Q: Which surface of the target does this 63-residue binder cover? The target is an IrrE N-terminal-like domain-containing protein from Streptomycetaceae, and the sequences are these.
Target: MPVAAAVAGLSYDPHAELDRMGIPVLRRWLRDTWGIWSPTHRAVVVADGLTPVEERCVLAHELEHILAGDSGCGGAAGLHAERLAELRAARKLIALSDWARARQWAADEYELAAELNVTTWVLRARHADLQGGAQWLPGTSKIAG
Starting binder: PRRYFVSAAGLPEEYLRLSAEIRRALEAGEDPSELIEELVAVVNSAKDLAEIDAELSEPERRR

In silico complex, binder last:
């Protein structure tokens, strides 16, 4: 488990991290994305209408792209950058100790995600990380049933 | 699918890349539908960015 300068797990607050970095976060209606990074204005815009948990997860994801210096280009390189950002964000959002504790009590995926204060897609990313990082790929059948 | 991350600097390059991939898929007889959805998302992000850039060129807004 990586040790970050910022707090990890339930206490991790990506909004506070962006504020510490001097990066304002604005909420706006966005057509087809959850977040936009504007390097010119050094500002993050997050989609309006997200729940607090969704916004927390989206901002954590945006922060990882910003920290990595990702260009936002797609293709094979963009897909790889997206997977890394998702993994890094999930690791900060879900500490291993919190995961272990919550799994002993939660009855299902939704309850587990709620206990960990994350969305289900972040939960799935952390779960895959803990199982060695297997992921769905085009042209492969099922990796897990 | 919704994209988590869009950088203003990447949008023109994405448009050109997706356009070329769509052309290639059509030439190969492959279904370009997912690529077309991605291109539409790129165009929509460019529209969002234009609106946001206009706002960010004025005093900052909070909502």
């Amino acid at each position: 488990m990586p040790v970050a300068a910022a707090v990890a797990g339930l206490s991790y607050d990506p909004h506070a991290e962006l504020d510490r970095m001097g990066i304002p976060v604005l909420r706006r209606w966005l057509r087809d994305t959850w977040g936009i990074w504007s390097p010119t204005h050094r500002a993050v815009v997050v989609a309006d209408g997200l729940t607090p948990v969704e916004e927390r997860c989206v901002l954590a994801h945006e922060l990882e792209h910003i920290l990595a210096g990702d260009s936002g280009c797609g293709g094979a390189a963009g897909l790889h950058a997206e997977r890394l950002a998702e993994l890094r964000a999930a690791r900060k959002l879900i500490a291993l100790s919190d995961w272990a504790r919550a799994r002993q009590w939660a009855a299902d995926e939704y309850e587990l995600a709620a206990e960990l204060n994350v969305t289900t897609w972040v939960l799935r990313a952390r779960h895959a990380d803990l199982q060695g990082g297997a992921q769905w790929l085009p042209g492969t059948s099922k990796i897990a049933g | 699918p919704r994209r988590y991350f869009v950088s203003a600097a990447g949008l023109p390059e994405e448009y050109l890349r997706l356009s070329a991939e769509i052309r290639r898929a059509l030439e190969a007889g492959e279904d370009p539908s997912e690529l077309i959805e991605e291109l539409v998302a790129v165009v929509n992000s460019a529209k969002d960015l234009a609106e946001i850039d206009a706002e960010l060129s004025e005093p900052e807004r909070r909502r």

A: It covers a strand of the target and the loops beside it. The binder's first strand pairs with the target's Gly35 and Trp37, backbone to backbone. Its Tyr4 sits among Trp34, Val58, His61 and Trp121, its first helix reaches the loop around Cys73, and its second helix lies along Arg28 to Asp32. All of this, structures and effects alike, comes from a structure prediction model, not from measurement, and real binding may differ. Each round changes the running best, and a set of mutations is kept only if it is superior by the score.

Q: The first round has aspartate 48 to tyrosine and leucine 49 to isoleucine, both in helix 2. What happens?

A: Predicted binding is much reduced, and the running best stays. Asp48 forms a salt bridge with the target's Arg31, and its side chain also hydrogen-bonds to that residue's backbone. Leu49 rests on Ile36. The variant has no reliable pose to compare, but tyrosine carries no charge to offer Arg31, which may matter here.

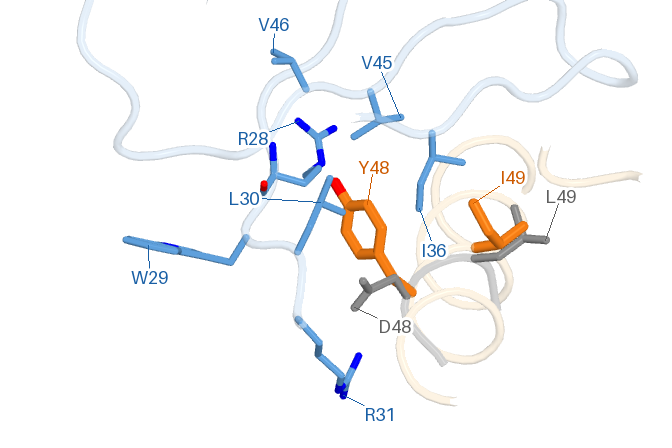
Aspartate 48 to tyrosine and leucine 49 to isoleucine near the target's Arg31 and Ile36, with old side chains gray, new ones orange and target residues blue. Each close-up shows one of several predicted models, with close polar atoms joined by dashes; the discussion ignores those that don't recur across predictions.

Q: Next come arginine 3 to phenylalanine, valine 40 to leucine, aspartate 48 to glycine and aspartate 53 to tyrosine. How do they fare?

A: They are strongly disfavored by the calculation. In the running best, Arg3 in the N-terminal loop hydrogen-bonds through its side chain to the backbone of Gly72, and Asp48 holds Arg31. Val40 and Asp53 touch the target only lightly. Glycine has no side chain to replace Asp48's charge, a likely part of the loss, though four changes are mixed and the model settles on no clear placement.

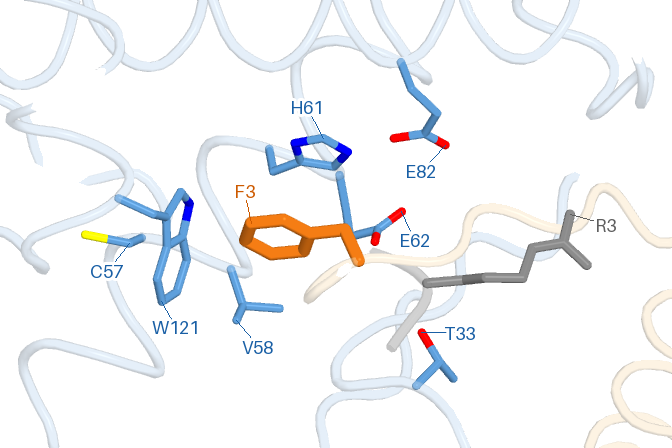
Arginine 3 to phenylalanine, with the target's Thr33, His61, Glu82 and Trp121 among the residues shown.

Q: And serine 45 to asparagine with leucine 56 to valine, both in helix 2?

A: Predicted binding is weaker. Ser45 lies lightly against the target's Thr33 and Ile36, while Leu56 packs against Leu26 and His41. Valine is smaller than leucine and may fill that spot less well. The new interface is too uncertain to show which mutation costs more.

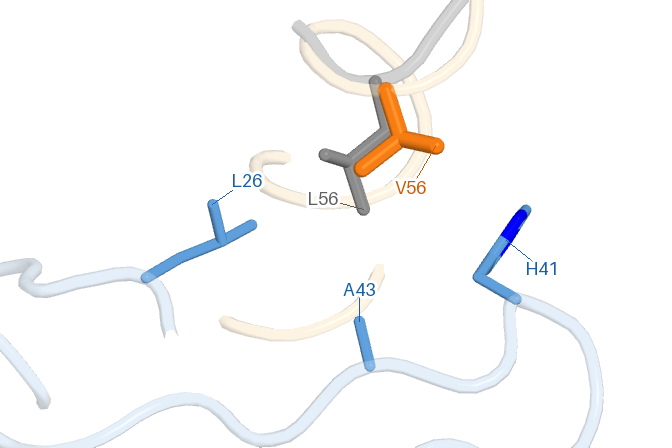
Leucine 56 to valine beside the target's Leu26, His41 and Ala43.

Q: The fourth round combines phenylalanine 5 to threonine, serine 7 to asparagine, glycine 10 to alanine and arginine 17 to tyrosine. What is the result?

A: Predicted binding is improved, and all four mutations are carried forward. Phe5, in the first strand, lies against Trp37, Glu62, His65, Asp70 and Gly72. Thr5 instead sits by Gly35, His61 and Glu62, with hydrogen bonds to the last two. A small polar side chain plausibly suits these polar neighbors better. Asn7 touches Trp37 and Pro39 lightly, and neither Ala10 nor Tyr17, both in helix 1, has a steady contact, so the gain can't be assigned to one change.

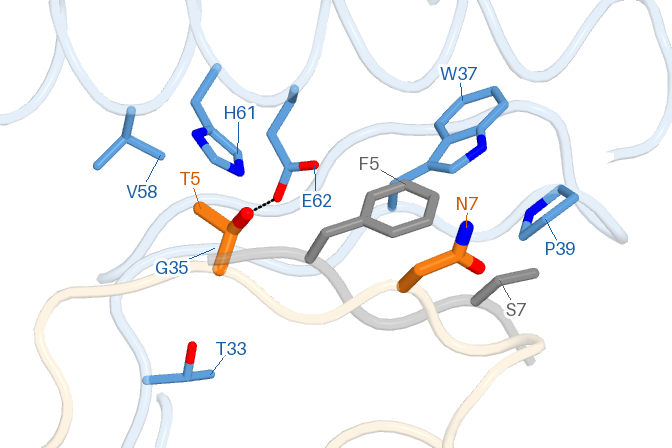
Phenylalanine 5 to threonine and serine 7 to asparagine, near the target's Gly35, Trp37, His61 and Glu62.

Q: On that new running best, what do arginine 3 to glutamine, alanine 9 to arginine and leucine 56 to phenylalanine do?

A: The set is inferior by the score. Arg3 now rests on the target's Trp121, whereas Gln3 only brushes Asp32, Thr33 and Glu82. Arg9, at the start of helix 1, gains contact with Pro39, and Phe56 still reaches Leu26 and His41. The weaker hold at position 3 may contribute, but the round doesn't isolate it.

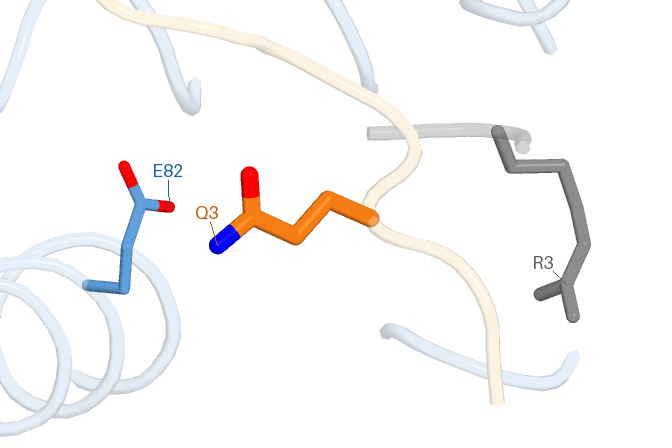
Arginine 3 to glutamine near the target's Glu82, with the old binder laid onto the new pose.

Q: What about tyrosine 4 to methionine and aspartate 48 to leucine?

A: Predicted binding falls sharply. Met4 keeps the backbone hydrogen bond to Thr33 and still packs on Val58 and Trp121. Leu48 touches Leu30 but gives up the salt bridge with Arg31, and nearby Asn44 and Lys47 lose their contacts too. An uncharged side chain facing Arg31 is a reasonable suspect, though the tyrosine's ring is gone as well.

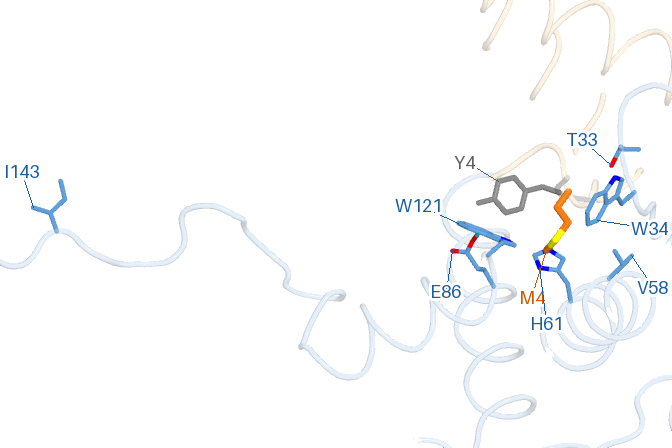
Tyrosine 4 to methionine among the target's Trp34, Val58, His61 and Trp121.

Q: Then arginine 2 to tyrosine, asparagine 44 to histidine, aspartate 53 to asparagine and serine 57 to histidine?

A: Predicted binding is reduced. His44, in helix 2, still lies on Arg31 and Asp32 but lacks Asn44's hydrogen bond to Asp32. Asn53 keeps the hydrogen bond to His41, and Tyr2 and His57 make only slight contacts. Thr5 also loses its hydrogen bond to Glu62. Fewer polar contacts may explain the drop, without pointing to one mutation.

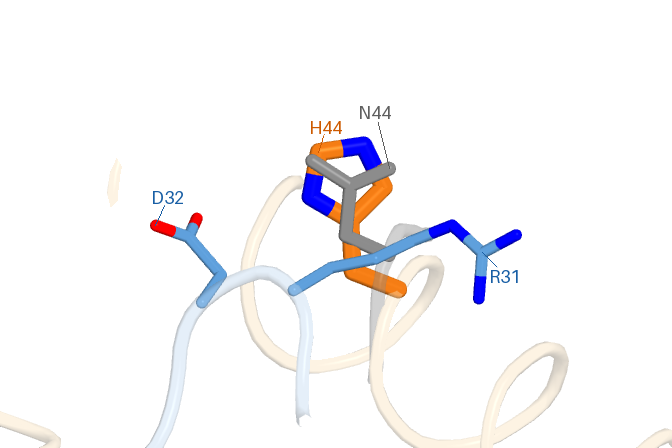
Asparagine 44 to histidine beside the target's Arg31 and Asp32.

Q: How do arginine 3 to leucine, asparagine 44 to isoleucine and serine 45 to alanine compare?

A: They are disfavored by the calculation. Leu3 moves from Trp121 to Thr33. Ile44 covers Arg31 and Asp32 as before but can't hydrogen-bond through its side chain, and Ala45 loses the light touch on Thr33 and Ile36. The missing polar contact with Asp32 is one plausible cause among three.

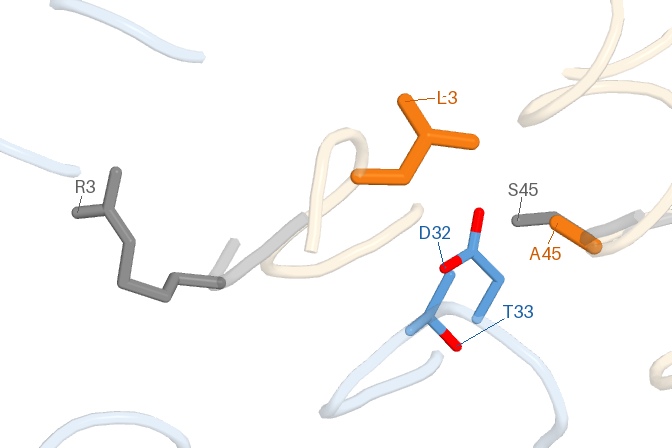
Arginine 3 to leucine and serine 45 to alanine near the target's Asp32 and Thr33, with the old binder laid onto the new pose.

Q: Round nine pairs threonine 5 to aspartate with leucine 56 to isoleucine. Does the score move?

A: Hardly: predicted binding is about unchanged, so the running best stays. Asp5 hydrogen-bonds to His61 and His65, but its negative charge lies close to those of Glu62 and Glu82. Ile56 keeps His41 and loses Leu26. Favorable and unfavorable contacts at position 5 may roughly cancel.

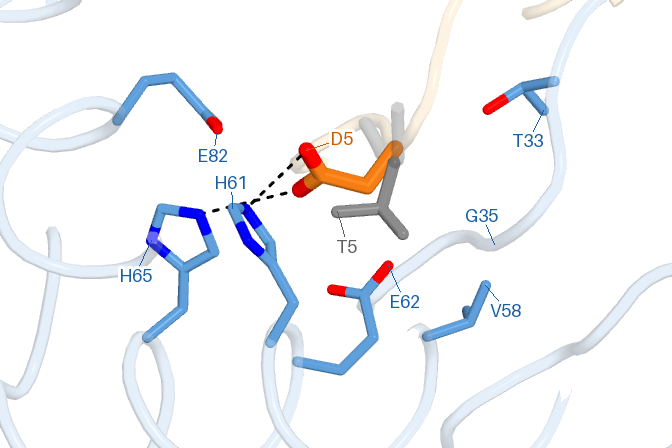
Threonine 5 to aspartate among the target's His61, Glu62, His65 and Glu82.

Q: Now valine 6 to glutamine in the first strand and leucine 49 to methionine in helix 2?

A: This pair is superior by the score, and both mutations are carried forward. Gln6 keeps what Val6 has: backbone pairing with Gly35 and Trp37, and contact with Thr33. Met49 packs more firmly on Ile36 than Leu49 does, perhaps because it is longer. Arg3 also gains a salt bridge with Glu82, so the source of the gain stays open.

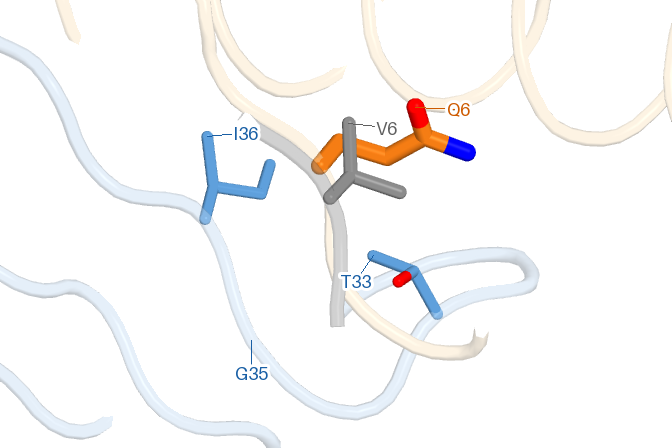
Valine 6 to glutamine near the target's Thr33, Gly35 and Ile36.

Q: What follows from glutamine 6 to methionine, alanine 8 to glycine, asparagine 44 to phenylalanine and serine 57 to glutamate?

A: Predicted binding is far weaker, with no dependable arrangement at the interface. Before the change, Gln6 and Ala8 pair with the target's strand through their backbones, Ala8 also packs on Ser38, and Asn44 bonds to Asp32. Phe44 is bulky and nonpolar, a poor match for that polar contact, but the four effects can't be separated.

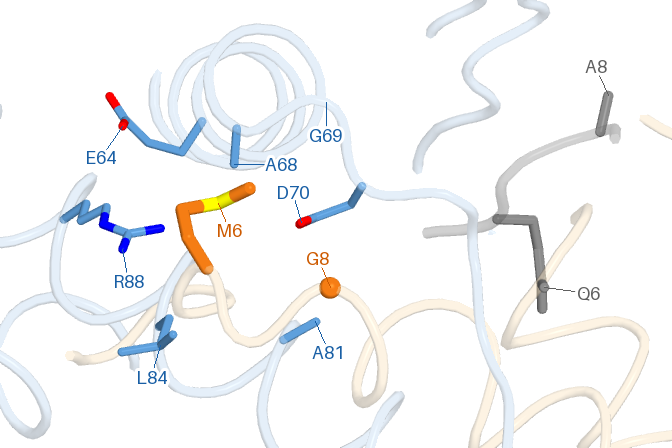
Glutamine 6 to methionine and alanine 8 to glycine, with the variant laid onto the earlier pose and the target's Glu64, Asp70 and Arg88 among the residues shown.

Q: And leucine 56 to alanine with arginine 63 to leucine?

A: The calculation disfavors this pair heavily. Leu56 packs on His41, while Arg63, in the C-terminal tail, has no steady contact with the target. The cut in size at position 56 is therefore the likelier cause, though the variant's own pose is unclear.

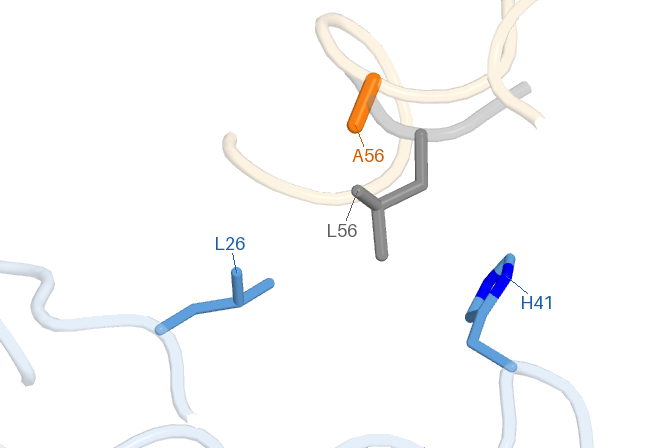
Leucine 56 to alanine next to the target's Leu26 and His41.

Q: Round thirteen has arginine 3 to threonine, alanine 8 to glycine, asparagine 44 to glutamine and aspartate 48 to alanine. What changes?

A: Predicted binding drops by a large margin. Arg3 has a salt bridge with Glu82, and its side chain bonds to the backbone of Gly78; Asp48 has its salt bridge with Arg31. Threonine and alanine are uncharged, so both pairings are probably lost. The model gives no trustworthy pose to confirm it, and the changes at 8 and 44 may add to the damage.

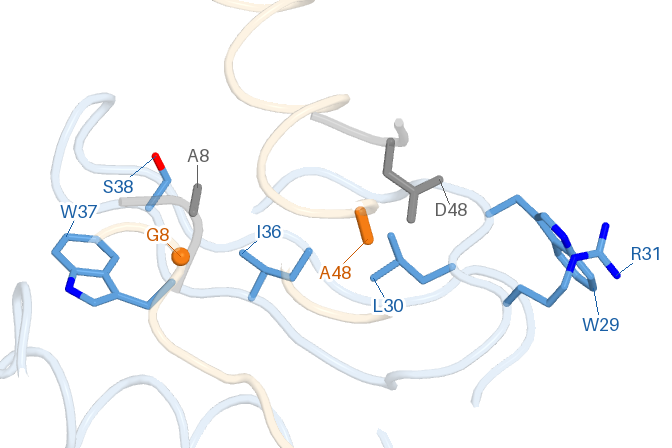
Aspartate 48 to alanine and alanine 8 to glycine, with the target's Arg31, Ile36, Trp37 and Ser38 among the residues shown.

Q: Alanine 9 to serine, alanine 10 to arginine and glutamate 55 to asparagine come next. How do they do?

A: Much worse by the score. Ala9 packs on Pro39 and Ala10 on Gly72, both at the start of helix 1, while Glu55 in helix 2 forms a salt bridge with Arg28. Asparagine has no charge for Arg28, which may hurt, but large Arg10 is just as open to suspicion.

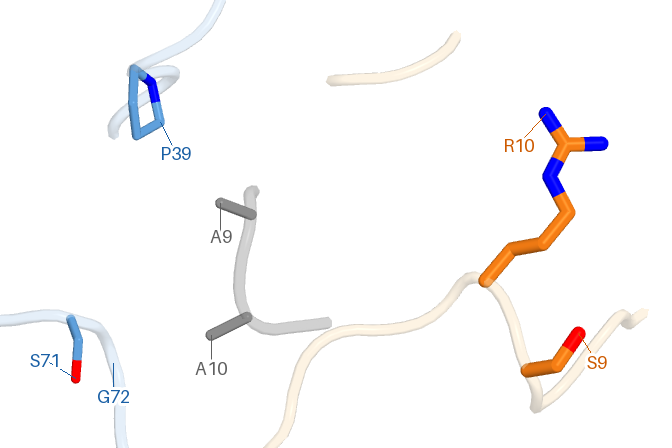
Alanine 9 to serine and alanine 10 to arginine near the target's Pro39, Ser71 and Gly72, with the variant laid onto the earlier pose.

Q: What of tyrosine 4 to isoleucine, asparagine 44 to serine and glutamate 55 to methionine?

A: Predicted binding is greatly reduced. Tyr4 packs on Trp34, Val58 and His61, Asn44 bonds to Asp32, and Glu55 pairs with Arg28. Isoleucine has no aromatic ring to set against Trp34 and His61, one likely cost of three. Where the altered residues end up is uncertain.

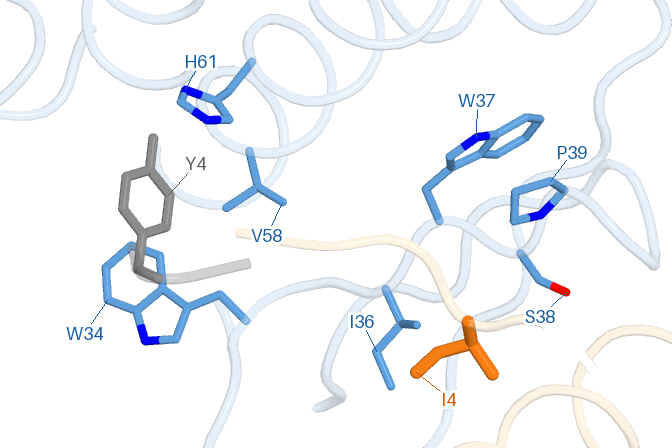
Tyrosine 4 to isoleucine among the target's Trp34, Val58 and His61, with the variant laid onto the earlier pose.

Q: Then arginine 3 to methionine, glutamine 6 to leucine and glutamate 51 to lysine?

A: Predicted binding is far weaker, and the binder shifts. Met3 moves onto Trp34, Val58, His61 and Trp121, and Tyr4 loses its backbone hydrogen bonds to Thr33 and Trp34. Leu6 barely meets Gly72. Lys51 gives up Glu51's salt bridge with Arg31, as two positive charges would repel, and reaches the backbone of Trp29 instead. No single change can be blamed.

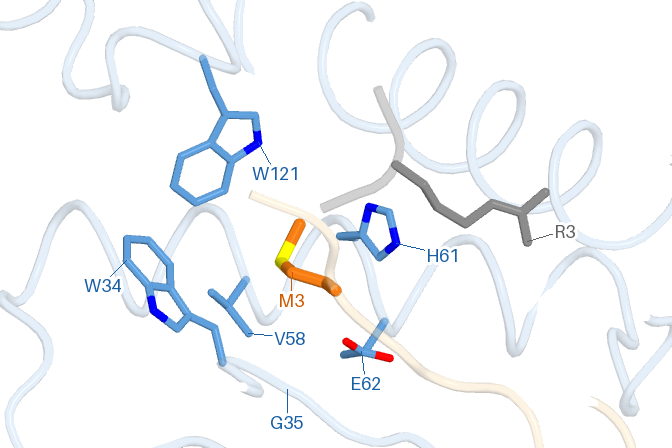
Arginine 3 to methionine near the target's Trp34, Val58, His61 and Trp121, with the old binder laid onto the new pose.

Q: Round seventeen makes alanine 41 to valine, serine 45 to threonine and glutamate 55 to aspartate, all in helix 2. What is the outcome?

A: Predicted binding is stronger, and all three are carried forward. Val41 packs on Asp32 and Thr45 on Ile36, where the smaller side chains only graze them; the added bulk may help. Asp55 keeps the salt bridge with Arg28. Asn7 gains a side-chain hydrogen bond to the backbone of Ser71, while Arg3 loses its salt bridge with Glu82.

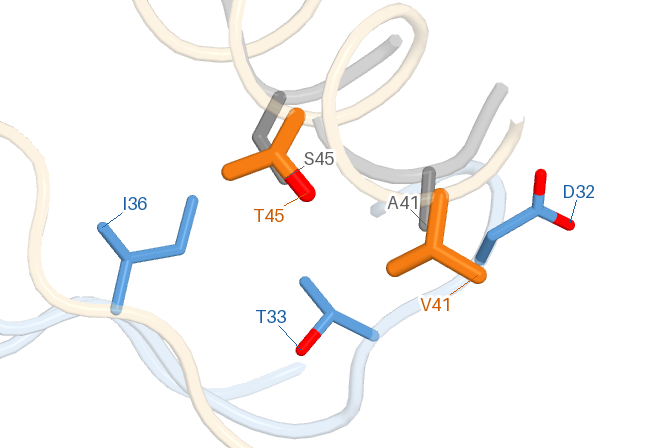
Serine 45 to threonine and alanine 41 to valine near the target's Asp32, Thr33 and Ile36.

Q: What do alanine 9 to glutamate, glutamate 14 to leucine, valine 40 to leucine and lysine 47 to glutamate do?

A: They are much inferior by the score. Glu9 still packs on Pro39, and Glu47 even gains a salt bridge with Arg31. Leu14 and Leu40 touch the target only slightly. Gln6, Asn7 and Glu13 lose contacts with Thr33, Ser71 and Cys73, but these changes don't clearly explain so large a drop.

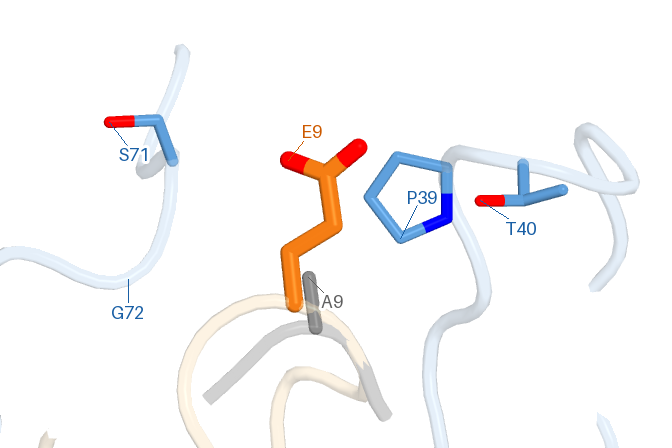
Alanine 9 to glutamate near the target's Pro39, Thr40, Ser71 and Gly72.

Q: The last round has asparagine 7 to glycine, alanine 10 to glycine and aspartate 48 to glutamate. Where does it land?

A: Far below the running best in predicted binding. Gly7 has no side chain to bond to Ser71, and Ala10's contact with Gly72 is at risk. Glu48 keeps the negative charge but is longer than aspartate, so the fit against Arg31 may suffer. The pose is too unsure to tell which matters most.

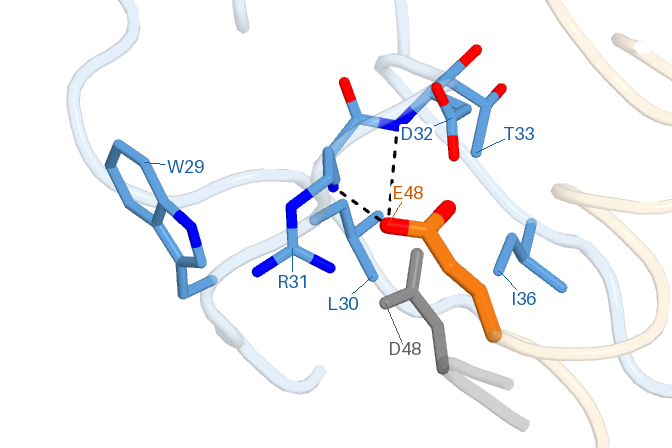
Aspartate 48 to glutamate, with the target's Leu30, Arg31 and Asp32 among the residues shown.

Q: Which design is the overall best?

A: The one from round seventeen, which is predicted to bind far better than the start. It carries Thr5, Gln6, Asn7, Ala10, Tyr17, Val41, Thr45, Met49 and Asp55.
Final binder: PRRYTQNAAALPEEYLYLSAEIRRALEAGEDPSELIEELVVVVNTAKDMAEIDADLSEPERRR

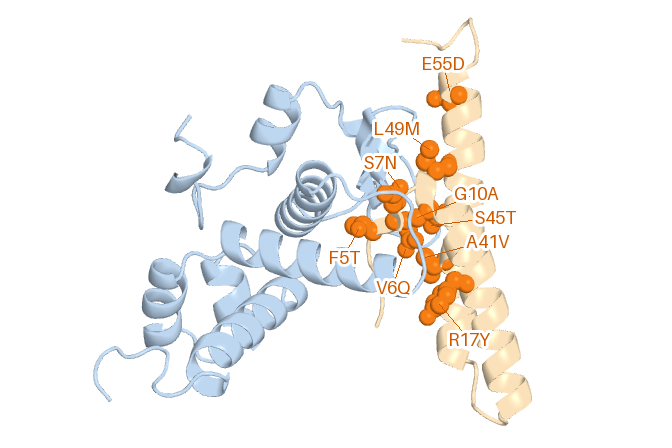
The whole final complex, with the target pale blue, the binder pale orange and the side chains that differ from the start as orange spheres.

Q: What does this target want from a binder?

A: The predictions favor negative charge facing the target's arginines. Asp48 is the clearest case: tyrosine, glycine, leucine, alanine and even glutamate all come out far worse there, though always with other mutations. Position 55 accepts glutamate or aspartate opposite Arg28, while asparagine and methionine appear only in losing sets. At 44, asparagine's hydrogen bond to Asp32 seems worth keeping, since none of five replacements does better.

The first strand needs its backbone pairing with Gly35 and Trp37. It does well with threonine at 5 and glutamine at 6, and methionine or leucine at 6 appears only in much weaker sets. Tyr4 is best left aromatic. Arg3 also outlasts every replacement, although its salt bridge with Glu82 can't be essential, because the best design lacks it.

Position 56 wants a mid-sized nonpolar side chain against His41: leucine serves, isoleucine is about equal in its one trial, and alanine looks too small. Methionine at 49 and threonine at 45 suit Ile36. At 8, 9 and 10, alanine is the safe choice, as glycine or larger side chains there bring no gain. Most of these mutations are tested in groups, so each lesson is a lead, not a proof.